# Substitutions in a nanobody against a cyanobacterial thioesterase

The starting design was a nanobody (VHH) of 113 residues, set with all three CDRs against a thioesterase from Cyanobacteriota. All structures and binding effects here were model predictions, and experiments might show otherwise.

Target sequence: MNQEKLLPFETSLSLVVRTYDIDFAGIVSNIVFIRWLEDLRCEILVNHLSIADQLQNGIAPLLIQTKIDYKKSITMTDKPMGTMWISKLKAFKWFVNAEIAIDGIVMATAEQTGCFIDLTTRRPVPVPAELQQKYLEYDQI

Starting nanobody: DVQLVESGGGLVQPGGSLRLSCAASESVFTSNVMAWYRQGPGEQRELVAVIKSTGIPLYADSVKGRFTISRDNAKNMVYLLMSNLRPEDTAVYYCNRRLGDPWGQGTQVTVSS

A model of the two together, with the target as the first chain:
Amino acid sequence: MNQEKLLPFETSLSLVVRTYDIDFAGIVSNIVFIRWLEDLRCEILVNHLSIADQLQNGIAPLLIQTKIDYKKSITMTDKPMGTMWISKLKAFKWFVNAEIAIDGIVMATAEQTGCFIDLTTRRPVPVPAELQQKYLEYDQI
Amino acid sequence: DVQLVESGGGLVQPGGSLRLSCAASESVFTSNVMAWYRQGPGEQRELVAVIKSTGIPLYADSVKGRFTISRDNAKNMVYLLMSNLRPEDTAVYYCNRRLGDPWGQGTQVTVSS
Repeated sequence: MNQEKLLPFETSLSLVVRTYDIDFAGIVSNIVFIRWLEDLRCEILVNHLSIADQLQNGIAPLLIQTKIDYKKSITMTDKPMGTMWISKLKAFKWFVNAEIAIDGIVMATAEQTGCFIDLTTRRPVPVPAELQQKYLEYDQI
Repeated sequence: DVQLVESGGGLVQPGGSLRLSCAASESVFTSNVMAWYRQGPGEQRELVAVIKSTGIPLYADSVKGRFTISRDNAKNMVYLLMSNLRPEDTAVYYCNRRLGDPWGQGTQVTVSS
């Protein structure tokens, strides 16, 4: 991750490794990384477009694609940190990148792509204007 | 419910120093890049400095080398050490997460001879 750059909507969580996250090989199961990515996406939204606002507007994000590169194994005693940011917003698609790291060493990277849907029609809707405006503002320091 | 409290402002002569403090609620502070902004008379609020959750700082060009941002994650505190102050640094200073609502009351910094 470029530490000298402001990343749009950059959000970080200390990730908890639990006993049931460990697979038979003694390392964090690959499926757990998917949950951590969801936790990060939820944290971005809580900070900028609450679940209550989404329901009131009748929309929700829909995940379309996940790509994860597993670089290094994570063990029971590790204290990983997840960082996620919005790498691009298009009219109908959002793109996020994530890194999961221990003491600055990248253990995994991910890219996710999605859209927003109307909860009644189940059809895609544009990325909310509030997020688009915030994305434009984030590029300045 | 008060979520951000800025303090440490005051009147100082040019060349002087001040240290601003920000107490943030857990919901504002946790997971977020934190920042100091300022708003001068008749001006728009502008970003001055940011501090990532890892402690990595970034600064606006107008304050590089003079201001130092820091954070204490255990106490949900953000600080701004301002040195070599200039009249143009006069503003109300606000702390917040990036792109956040709501805002605190701010703390006034006045640099005047």

Numbering is sequential along each chain rather than by an antibody scheme, and all substitutions were in the binder.

In CDR1, S31 formed a backbone-to-backbone hydrogen bond with target S12 and also bonded to target E43, while N32 bonded to target N47. In CDR2, K52 made a salt bridge with target E10, and V50, I56 and L58 lay against the target's N-terminal loop. In CDR3, R97 bonded to target N47, while R98 and L99 rested against target Y138, near the C-terminus.

1. In the presence of S31R/K52P/Y59H, predicted binding was greatly diminished, and the binder could not be placed with confidence. Proline cannot reproduce the salt bridge from K52 to target E10, and arginine may have crowded the site of S31 beside target S12 and E43. Y59 had only grazed target I141, but no single substitution could be assigned the loss.

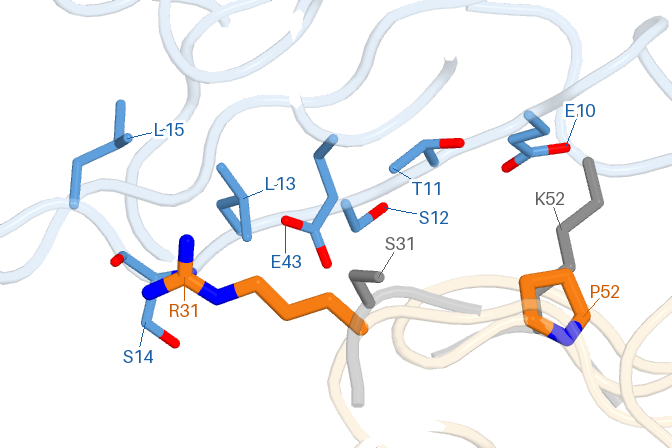
S31R and K52P laid onto the earlier pose near target E10, S12 and E43, with old side chains gray, new ones orange and target residues blue. Only one of the repeated predictions is pictured each time, with dashes for its possible hydrogen bonds; a bond that most other predictions lack is treated as absent in the text.

2. I56T/R97N/L99I was predicted to leave the binder holding the target far less tightly, with no reliable pose. I56 had lain against target Q3, R97 had bonded to target N47, and L99 had touched target F9, K134 and Y138. The much shorter asparagine at 97 was one plausible cause.

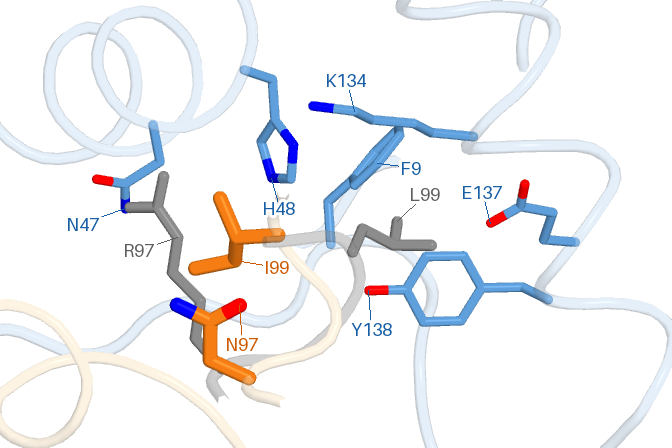
L99I and R97N with target F9, N47, K134 and Y138.

3. For S53Y/R98P/L99A, the predicted outcome was a gain of affinity, and all three substitutions were carried forward. Y53 packed against target S12 where serine had made a hydrogen bond, and binder S31 gained a further bond to that residue's backbone. P98 stayed against target Y138, adding a backbone hydrogen bond to it and contact with target L6. A99 still touched target K134 and Y138 but lost target F9. Proline may have stiffened CDR3 in a useful shape, though the gain belonged to the set as a whole.

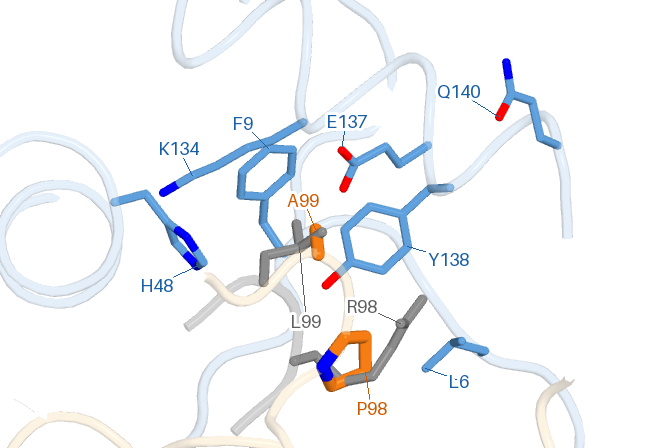
L99A and R98P with target L6, F9, K134 and Y138.

4. Y53D was modeled next and appeared to impair binding severely relative to the best design so far. No dependable pose emerged. Aspartate removed the ring that had covered target S12 and probably put an unwelcome negative charge close to target E10.

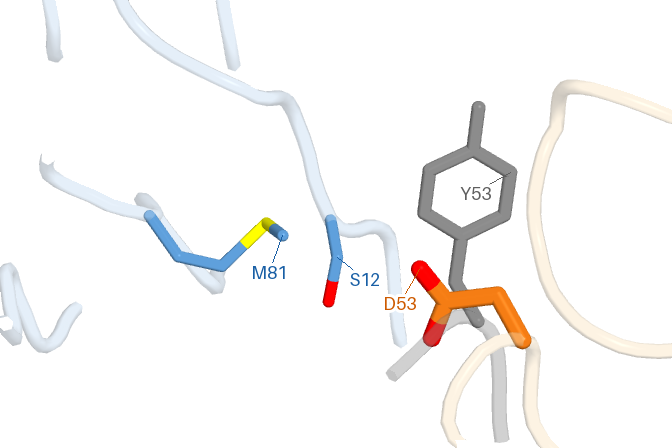
Y53D with target S12 and M81.

5. With S31D/K52N/Y53L, computed binding was much weaker, and the binder's position was uncertain. Aspartate at 31 would face the like charge of target E43, asparagine at 52 could not form the salt bridge to target E10, and leucine replaced the ring over target S12. Any of these could have contributed.

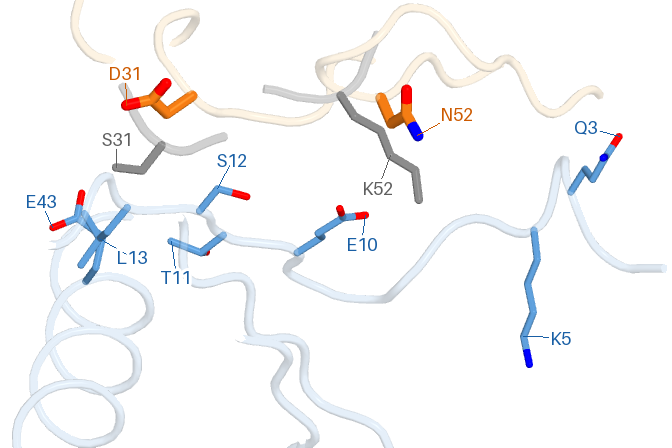
K52N and S31D with target K5, E10, S12 and E43.

6. T54S was expected to leave the binder holding the target about as tightly, and it was not kept. Threonine and serine at this CDR2 position both merely brushed target M81, so the lost methyl group apparently mattered little.

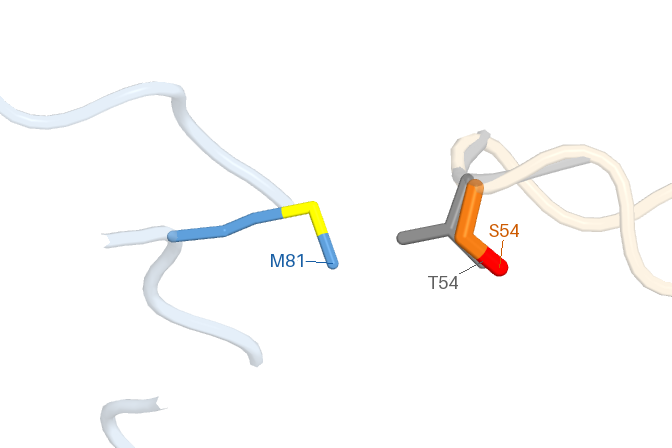
T54S with target M81.

7. For K52Y, the prediction was a large loss of affinity, with no trustworthy pose. The lysine had paired with target E10, lain against target Q3 and donated hydrogen bonds to the backbone of target N2 and K5. A neutral, rigid ring probably could not serve all these partners as a flexible chain with a charged tip did. Here the loss traced to position 52 alone.

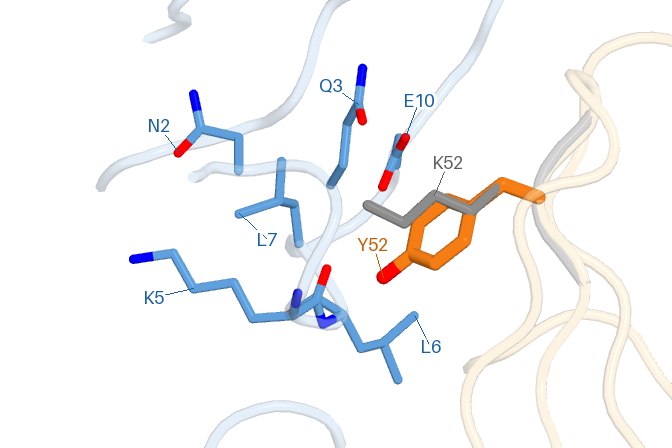
K52Y laid onto the earlier pose, with target N2, Q3, K5 and E10.

8. When S27R/K52N/A99E was modeled, it appeared to impair binding greatly, and no confident placement was found. S27 in CDR1 had hardly reached target N47. Losing K52 again was a likely cause, which left the separate effects of arginine at 27 and glutamate at 99 unknown.

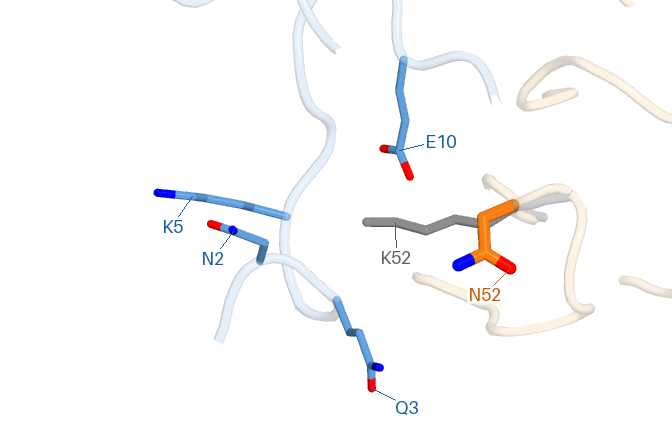
K52N laid onto the earlier pose, with target N2, Q3, K5 and E10.

9. In the presence of A99K, predicted binding was enhanced, and this became the best design so far. The lysine kept alanine's contacts with target K134 and Y138 and also reached target E137, packing against it and hydrogen-bonding to its backbone. Framework Y37 gained packing and a hydrogen bond with target D139, while binder P98 lost its backbone bond to target Y138. A long, positive side chain plausibly suited the end of this helix, where carbonyl groups and acidic residues were available.

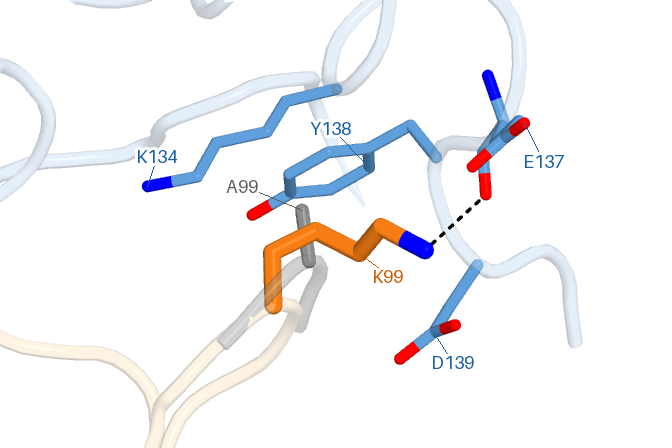
A99K with target K134, E137, Y138 and D139.

10. V33A/I56Y/Y59E was predicted to leave the binder less tightly bound. Alanine at 33 gave up most of valine's contact with target E10, Y56 spread from target Q3 to target E4, and position 59 still only skimmed target I141. Binder K52 gained a bond to the backbone of target Q3, and binder A60 met target I141. Poorer packing around target E10, or added negative charge near an acidic surface, may have outweighed these additions.

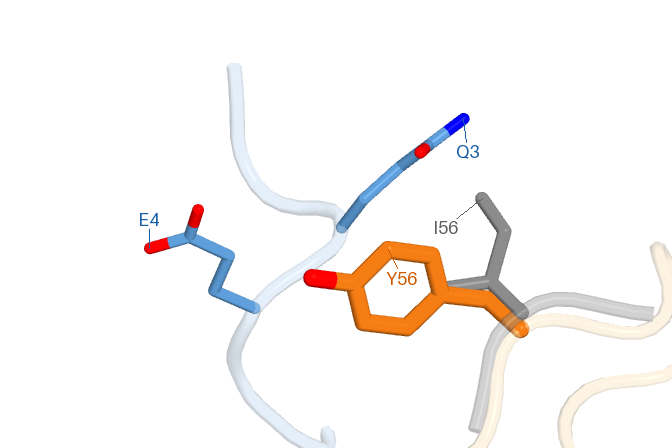
I56Y with target Q3 and E4.

11. For T30H/R97S/P98N, the predicted outcome was a large loss of affinity. H30 bonded to target E43, and N98 left target Y138 for target H48 and the backbone of target E10. S97 made no lasting contact, although binder K99 now touched target N47. Binder Y37 lost target D139, and binder L58 lost target I141. The new bonds apparently could not make up for the missing arginine and the looser hold on the target's tail.

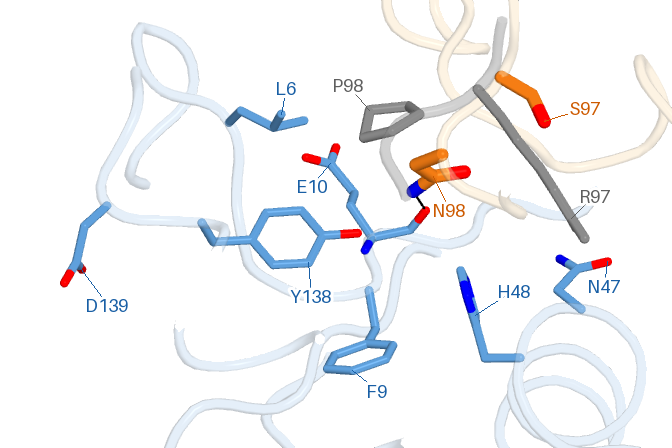
P98N and R97S with target E10, N47, H48 and Y138.

12. As modeled, S31H/K52H/P98M appeared to impair binding severely, leaving the pose unresolved. Histidine is shorter than lysine and mostly neutral, so it was unlikely to preserve the salt bridge to target E10. The larger side chains at 31 and 98 may have added to the loss.

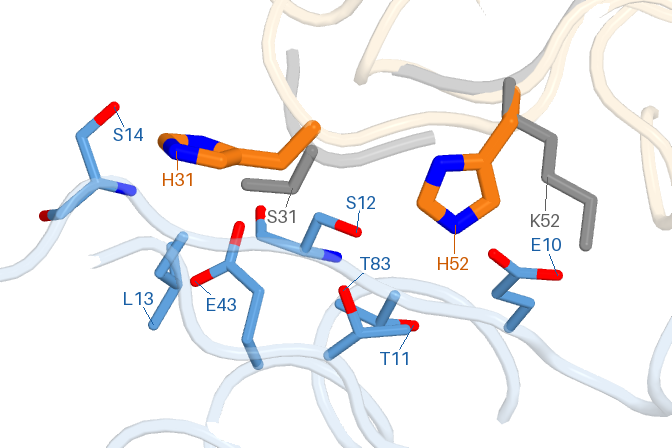
S31H and K52H laid onto the earlier pose, with target E10, S12 and E43.

13. With S31Y, predicted binding was diminished. Tyrosine retained the backbone pairing with target S12 and packed against target S12, L13 and E43, but the hydrogen bond to target E43 disappeared. That bond, or the small size of serine, seemed to be worth more than the extra contact.

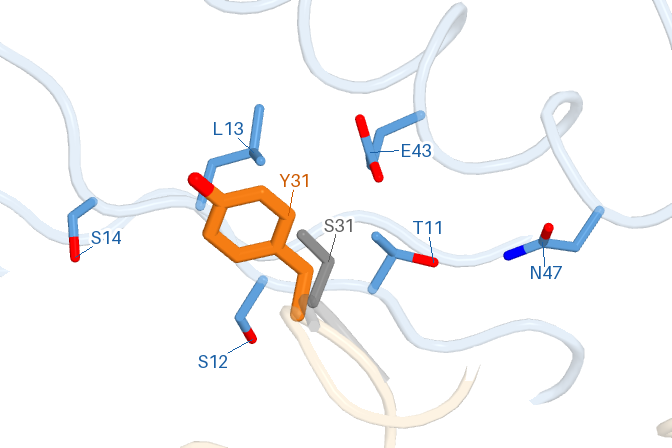
S31Y with target S12, L13 and E43.

14. T54I was computed to leave binding about as tight, and threonine stayed. Isoleucine settled against target M81, which threonine had scarcely touched. Together with T54S, this suggested a tolerant edge position where added hydrophobic contact brought little.

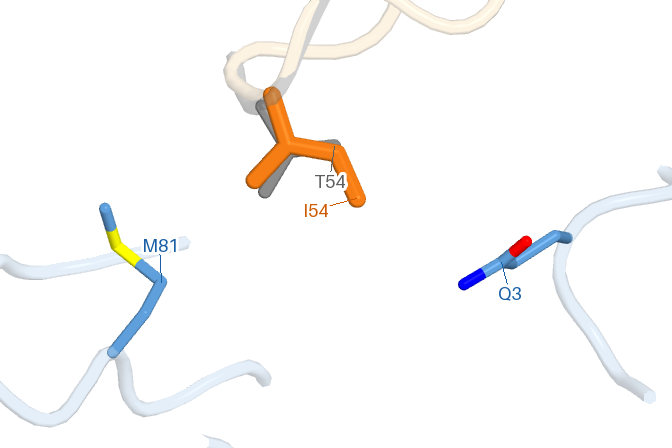
T54I with target Q3 and M81.

15. For L58F, the prediction was a loss of affinity. Phenylalanine touched the same target residues as leucine (E4, K5, L6 and I141), and binder A60 gained contact with target I141. The contacts did not explain the loss, though the ring may have fitted less easily between the target's two ends.

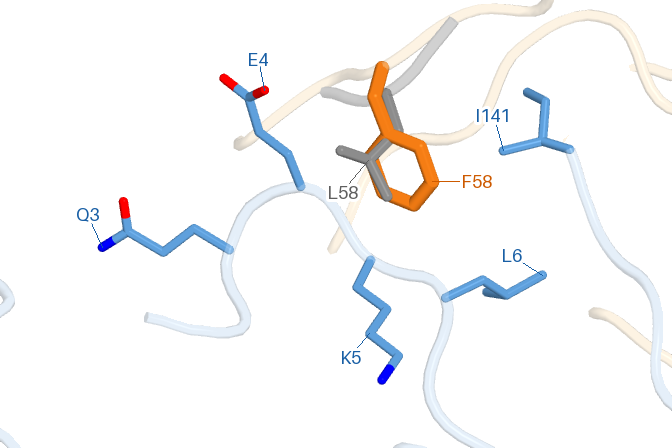
L58F with target E4, K5, L6 and I141.

16. R97N was modeled alone and appeared to impair binding greatly, with no reliable placement. Arginine had lain along target N47 and bonded to its backbone, which asparagine was probably too short to do. This agreed with the losses in trials 2 and 11, where R97 had also been shortened.

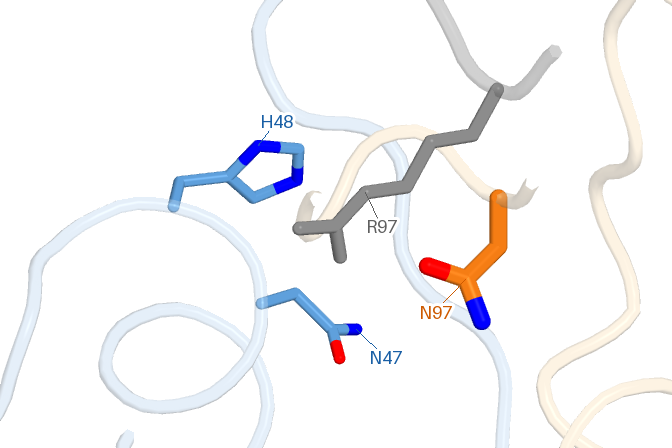
R97N with target N47 and H48.

17. In the presence of L58I, predicted binding was essentially unaffected, and leucine stayed. Isoleucine kept target E4, K5 and I141 but no longer packed against target L6. Set beside L58F, this suggested that a medium aliphatic side chain mattered more than that one contact.

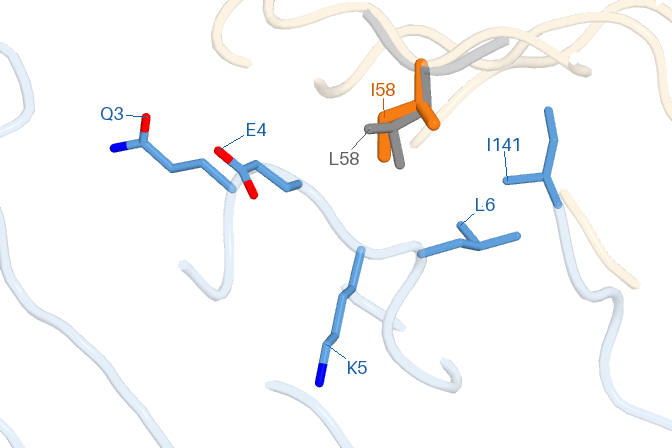
L58I with target E4, K5, L6 and I141.

18. P98W was predicted to leave the binder far less tightly bound. Tryptophan reached target L6 and I141 as well as target Y138, but binder Y37 lost its hold on target D139, and binder K99 came away from target K134. The bulky ring, or the loss of proline's backbone restraint, probably displaced these neighbors.

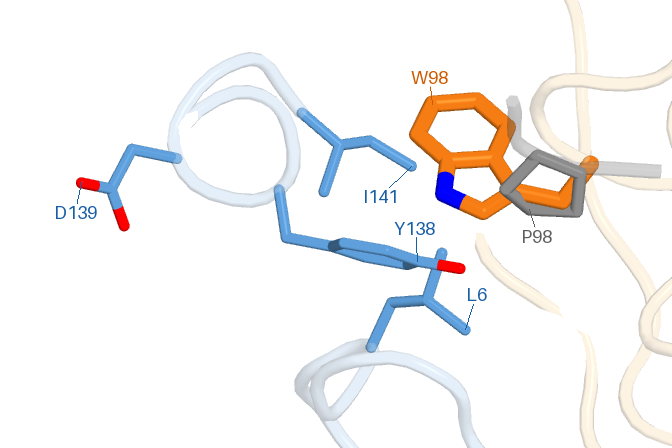
P98W with target L6, Y138, D139 and I141.

The best design overall came from trial 9 and carried S53Y/R98P/A99K in the order they were adopted, or S53Y/R98P/L99K relative to the start. It was predicted to bind far better than the starting design, with a confidently modeled interface.

Final nanobody: DVQLVESGGGLVQPGGSLRLSCAASESVFTSNVMAWYRQGPGEQRELVAVIKYTGIPLYADSVKGRFTISRDNAKNMVYLLMSNLRPEDTAVYYCNRPKGDPWGQGTQVTVSS

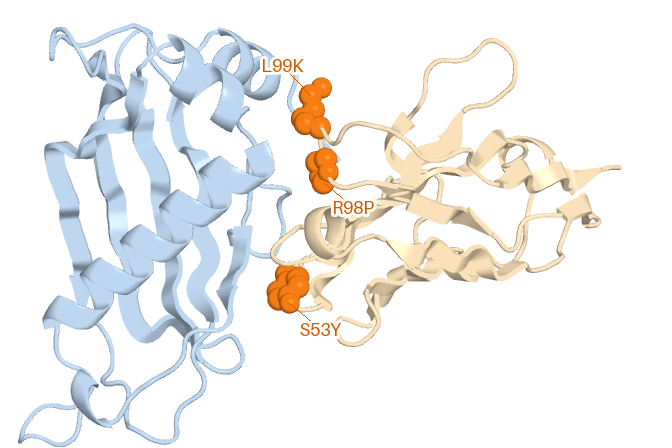
The final complex, with the target pale blue, the binder pale orange and the side chains of S53Y/R98P/L99K as orange spheres.

The predictions favored long, positive side chains at three binder positions: K52 for target E10 and the N-terminal backbone, R97 for target N47, and K99 for the helix end at target E137. Around these they favored a small hydrogen-bonding serine at 31 facing target E43, tyrosine at 53 over target S12 and M81, and leucine or isoleucine at 58 between the target's termini. Proline at 98 suited target Y138 and was compatible with binder Y37 holding target D139, although the gains from P98 and Y53 were never separated. Position 54 accepted serine, threonine or isoleucine.

The predictions disfavored replacing K52, shortening R97, placing aspartate at 53, and putting aromatic rings at 31, 58 or 98. At 31 and 98, those rings touched more of the target but came at the cost of existing hydrogen bonds, and predicted binding fell.